# Fitting an antibody to a lysine and its neighbours on a PRC-barrel domain

A lysine stood out on the target strands covered by this antibody, lying against two of the binder's aromatic rings while pairing its charge with a glutamate. The target was a PRC-barrel domain-containing protein from Pseudomonadota, and the binder was an antibody Fv. All structures and binding effects described here were predicted, and none was measured.

Target sequence: MAGNQDANPSTKALIKADAAKLVKREVPIVGDNGKPTGKMRKVEVGADEVLDFAVRDDGAVVVVTVDGKKLFGSVKA

Starting design: VH: EVQLQQSGAELVKPGASVKISCKASGYTFTDYFMNWVKQSRGKSLEWIGYIFPKYGVTNYNQRFKGKATLTVDKSSSTAYIQLNSLTSEDSAVYYCARESFKEPPGMDYWGQGTSVTVSS VL: DIVMTQTTSSLSASLGDRVTISCRASQDISKFLNWYQQKPDGTVKLLLYYTDKLQSGVPSRFSGSGSGTDYSLTISNLEPEDIATYYCQQSWDSPATFGGGTKLEIK

Binder residues are marked HC (heavy chain) or LC (light chain) and numbered sequentially along each chain; unmarked residues, such as that lysine, Lys70, belong to the target. Each step was compared with the baseline, the best design up to that point.

## HC CDR3 and the target's strands

Step 1 combined HC F101Y and HC K102N and was predicted to be strongly deleterious. HC Phe101 had rested on Asp52, Phe53, Ala54, Val62 and Val64, a largely nonpolar patch, with HC Lys102 against Ala54. The variant could not be placed reliably, so its contacts were unknown.

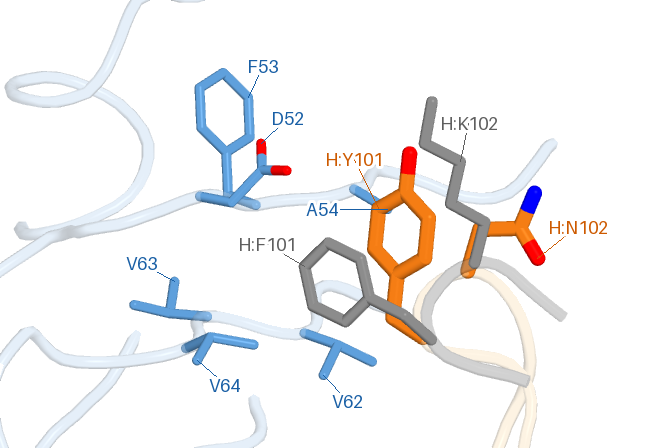
HC F101Y and HC K102N near target Phe53, Ala54 and Val64, with old side chains gray, new ones orange and target residues blue. In every panel, a dashed line is a polar contact in that particular model; the text follows the consensus of the predictions, so the two can differ.

Step 2 tried HC F101Y alone, and the prediction was again strongly deleterious. No dependable binding mode emerged. One added hydroxyl was thus enough to do harm, perhaps because it is costly to strip water from a polar group beside valines.

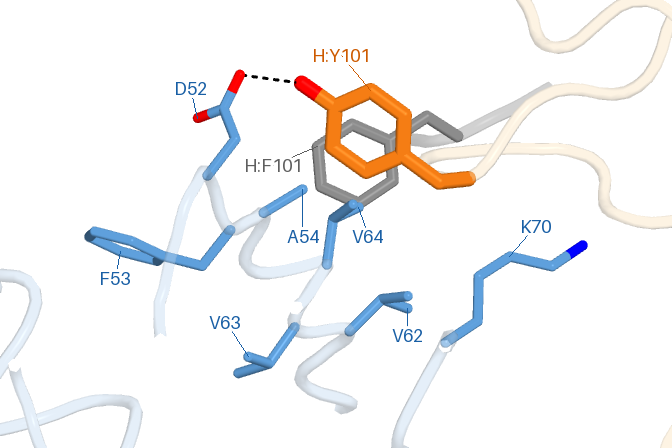
HC F101Y beside target Asp52, Phe53, Ala54, Val62 and Val64.

HC P104A, in step 3, was predicted to be beneficial and entered the baseline. Proline and alanine both only grazed Arg56, so the contacts did not explain the gain. Removing the proline ring may have let the loop settle more comfortably.

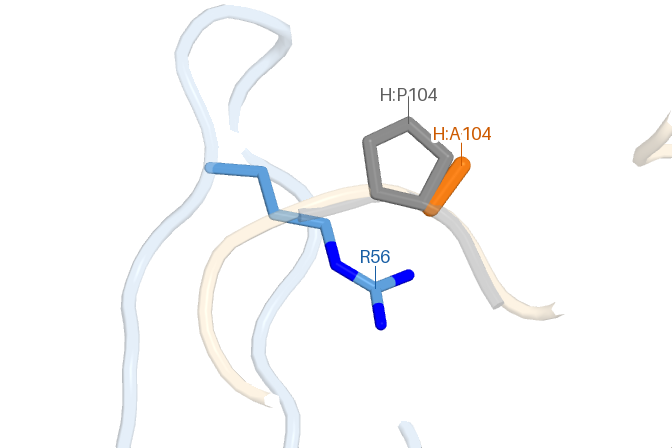
HC P104A beside target Arg56.

## HC CDR2 and the neighbouring CDR3

In step 4, HC F52V was predicted to be strongly deleterious. The CDR2 phenylalanine had leaned on Val64, which the shorter valine hardly reached, and HC Val57 lost its contact with Gly68. Hydrophobicity without sufficient reach was apparently not enough.

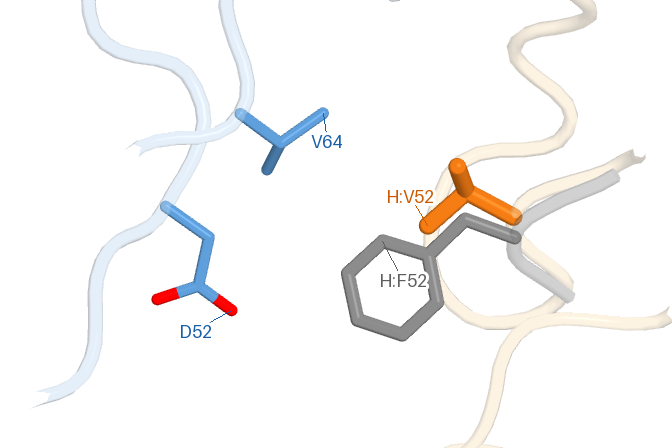
HC F52V with target Asp52 and Val64.

Step 5 paired HC N59D with HC P105D, a combination predicted to be beneficial, and both were carried forward. In CDR2, HC Asn59 had only brushed Gly68 and Lys69, whereas aspartate lay against Lys69 and formed a salt bridge with it. In CDR3, HC Pro105 had scarcely met Arg56, whereas aspartate bridged to Arg56 and Lys70 and touched Phe72. A backbone hydrogen bond between HC Glu103 and Arg56 was lost. Matching acids to these basic residues probably drove the gain, though neither substitution was tested alone.

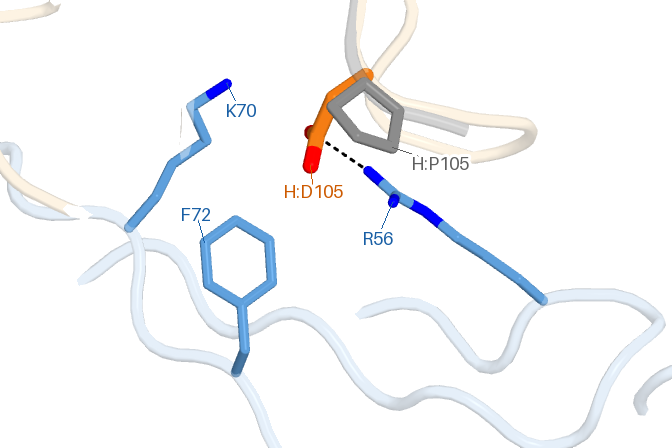
HC P105D among target Arg56, Lys70 and Phe72.

The predicted effect of HC A104Y, step 6, was neutral, and alanine stayed. Tyrosine made no more of Arg56 than alanine had, suggesting that the ring found little to lie on. A baseline hydrogen bond from HC Tyr50 to the Lys70 backbone disappeared without evident cost.

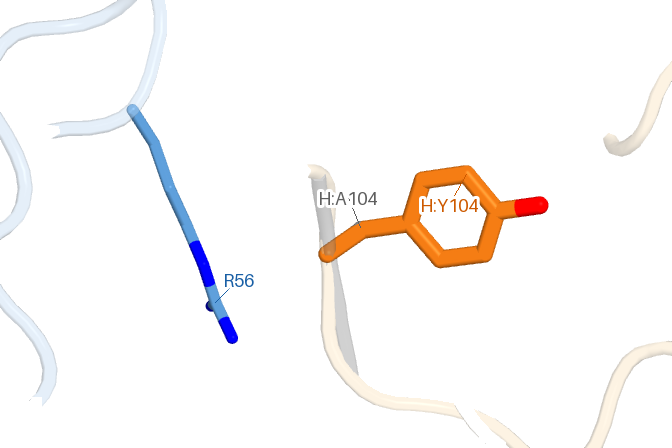
HC A104Y next to target Arg56.

## The rings over Val64

Step 7 introduced HC F33L and HC F101G, together predicted to be strongly deleterious. HC Phe33, in CDR1, had covered Val64 and Lys70, while HC Phe101 had covered its patch and by now also made a backbone hydrogen bond with Arg56. The variant yielded no trustworthy placement. Removing both rings probably stripped away much of the nonpolar contact, but their shares could not be separated.

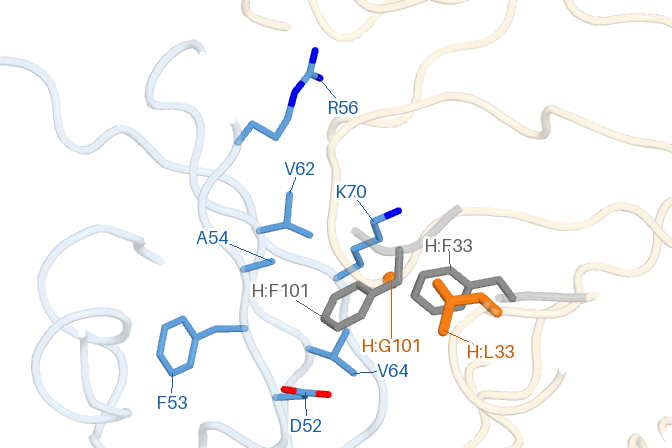
HC F33L and HC F101G with target Phe53, Ala54, Val62, Val64 and Lys70.

For HC F101N, step 8, the prediction was strongly deleterious. Asparagine merely skimmed Ala54, Arg56, Val62 and Val64, giving up the ring's packing and the backbone bond. HC Asp105 also lost Lys70 and Phe72, and HC Tyr50 its bond to Lys70. A small polar amide seemed a poor cover for this patch.

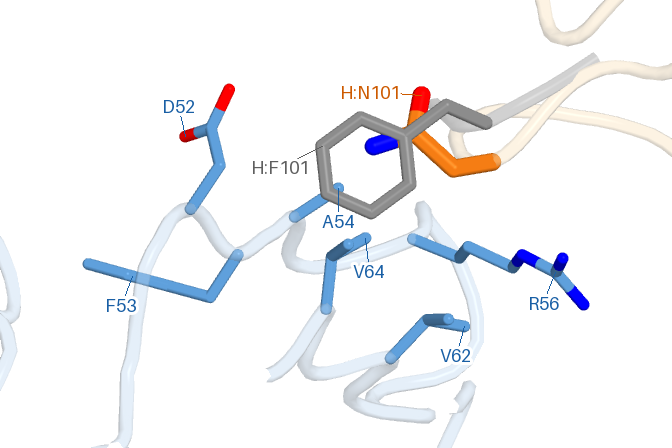
HC F101N facing target Ala54, Arg56, Val62 and Val64.

## Around Lys69, Lys70 and Asp52

Step 9 made LC S94R in CDR3 and was predicted to be strongly deleterious. Serine had sat at the fringe of Lys69. Arginine pressed against Lys70, bringing two positive charges together, and repulsion likely outweighed the added contact.

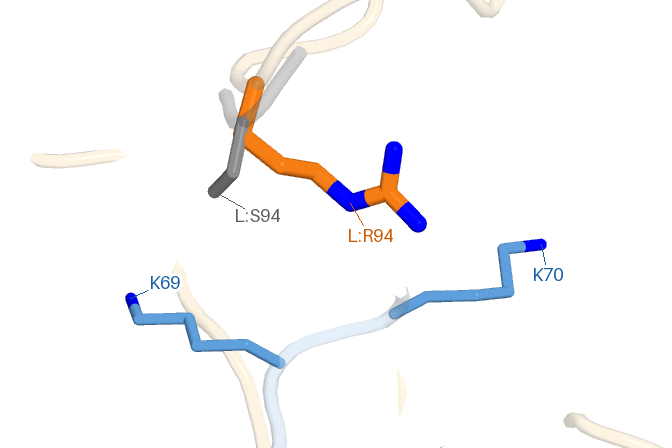
LC S94R near target Lys69 and Lys70.

HC F33W and HC D59M, combined in step 10, were predicted to be deleterious. Tryptophan kept the contacts with Val64 and Lys70, and methionine still lay against Lys69 but could not pair with its charge. LC Asp93 picked up a salt bridge to Lys69, while HC Lys102 lost Ala54 and HC Asp105 lost its bridge to Lys70. The missing acid, the bulkier ring or both could have been responsible.

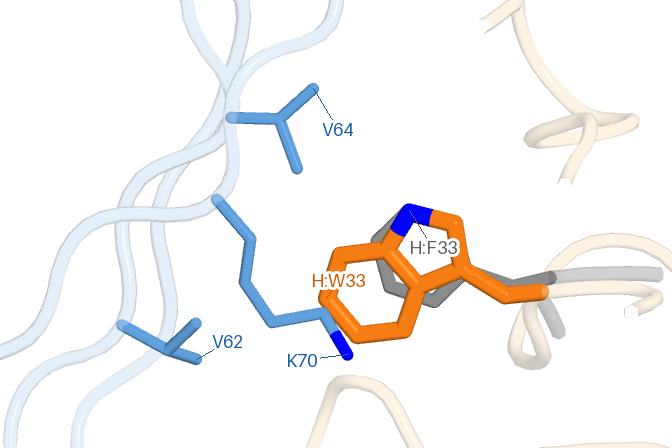
HC F33W with target Val62, Val64 and Lys70.

Step 11, HC F33R with HC Y55N, gave a strongly deleterious prediction. HC Tyr55, in CDR2, had rested on Leu51 and Asp52 and hydrogen-bonded to the latter. The new complex was too uncertain to interpret. Plausibly, arginine put an unwelcome charge where HC Phe33 had met Val64 and Lys70, or asparagine was too short to replace tyrosine.

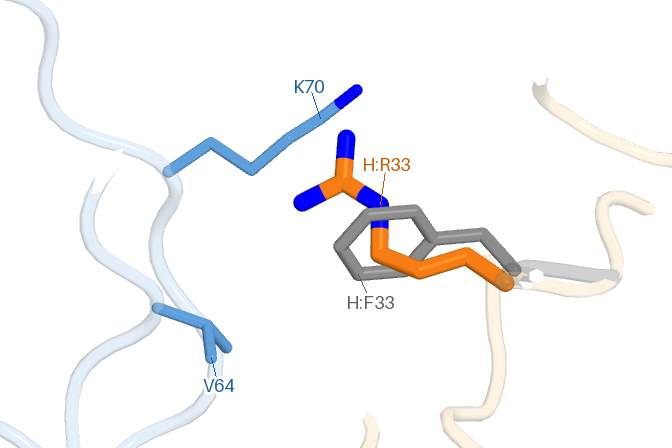
HC F33R near target Val64 and Lys70, with the variant laid onto the earlier design's pose.

Step 12 applied HC F101Y to the current baseline, where it was predicted to be deleterious, though less severely than in step 2. Tyrosine kept the phenylalanine's contacts and added a hydrogen bond to Asp52. Elsewhere, HC Tyr55 gained a bond to the Leu51 backbone, HC Val57 met Asp67, and HC Ala104 made a backbone bond with Arg56. Against that, HC Asp105 lost Lys70 and Phe72, and HC Tyr50 its bond to Lys70. The new bonds may not have repaid the cost of accommodating the hydroxyl.

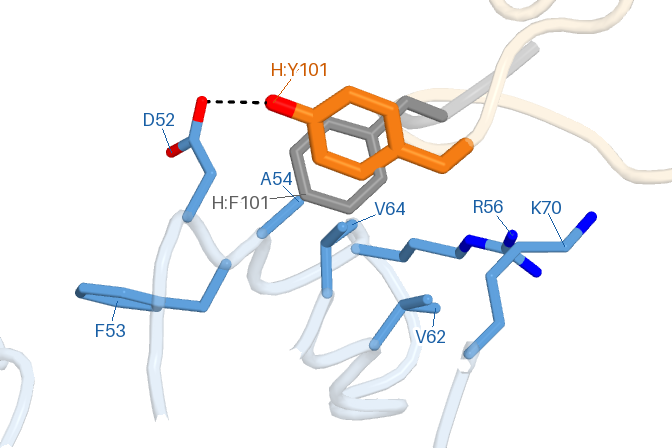
HC F101Y with target Asp52, Phe53, Arg56, Val64 and Lys70.

## From Phe72 to the Gly68 turn

In step 13, LC F32V was predicted to be neutral and was not kept. Valine at this CDR1 position contacted Phe72, as phenylalanine had. HC Ala104 gained a backbone bond with Arg56, while HC Asp105 lost Lys70 and Phe72. Those same losses were therefore unlikely to explain steps 8 and 12 on their own.

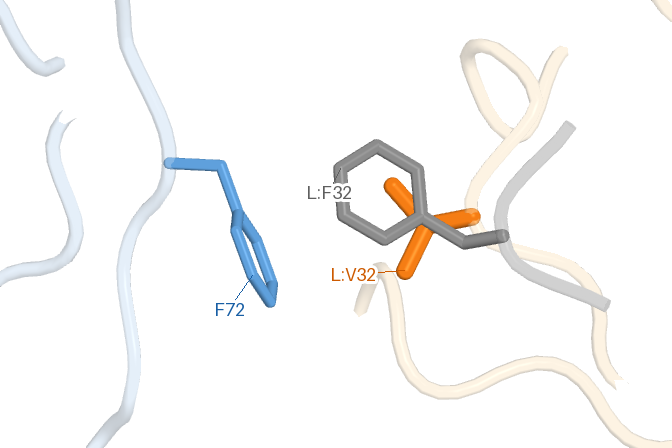
LC F32V beside target Phe72.

HC D59I and HC E103M made up step 14, which was predicted to be strongly deleterious. Isoleucine lay on Gly68 and Lys69 without the aspartate's salt bridge, although LC Asp93 again paired with Lys69, and HC Tyr50 lost its bond to Lys70. Methionine, like the CDR3 glutamate before it, hardly reached Arg56. Removing two acids near a basic surface probably hurt, but neither could be singled out.

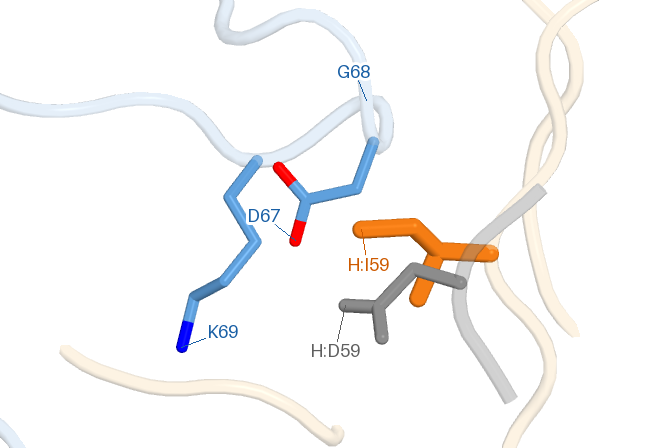
HC D59I alongside target Asp67, Gly68 and Lys69.

Step 15, LC S94N, came out neutral in the prediction, so serine remained. Asparagine grazed Gly68 as well as Lys69, and the bond from HC Tyr50 to Lys70 was again lost harmlessly. Compared with arginine, a short uncharged side chain appeared easy to accommodate.

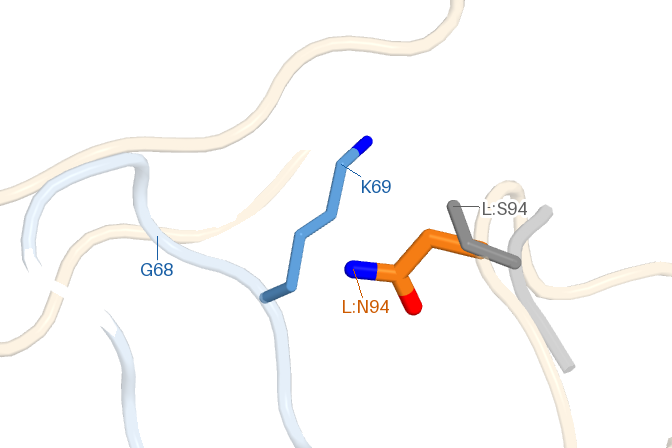
LC S94N near target Gly68 and Lys69.

## The whole interface

The best design carried HC N59D, HC P104A and HC P105D. It was predicted to be far better than the start, with moderate confidence in its modelled interface.

Final design: VH: EVQLQQSGAELVKPGASVKISCKASGYTFTDYFMNWVKQSRGKSLEWIGYIFPKYGVTDYNQRFKGKATLTVDKSSSTAYIQLNSLTSEDSAVYYCARESFKEADGMDYWGQGTSVTVSS VL: DIVMTQTTSSLSASLGDRVTISCRASQDISKFLNWYQQKPDGTVKLLLYYTDKLQSGVPSRFSGSGSGTDYSLTISNLEPEDIATYYCQQSWDSPATFGGGTKLEIK

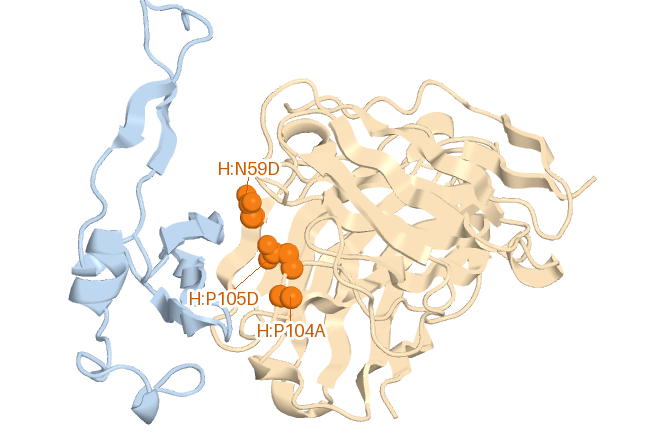
The final complex, with the target pale blue, the binder pale orange and side chains that differ from the start as orange spheres.

The predictions favored an aromatic core with acids around it. HC Phe101 and HC Phe52 had the clearest support, sharing Val64 with HC Phe33, while HC Tyr55 covered Leu51 and Asp52. HC Asp59 and HC Asp105, beneficial as a pair, joined HC Glu99 in matching the charges of Arg56, Lys69 and Lys70. HC Tyr50, Lys54 and Val57 also made contacts but were never varied.

At the edges, the predictions preferred alanine to proline at HC 104 and tolerated tyrosine there, valine at LC 32 and asparagine at LC 94. They disfavored shrinking the core rings, adding polarity at HC 101 and placing a positive charge beside Lys70. Both combinations that replaced HC Asp59 with a nonpolar residue were disfavored too.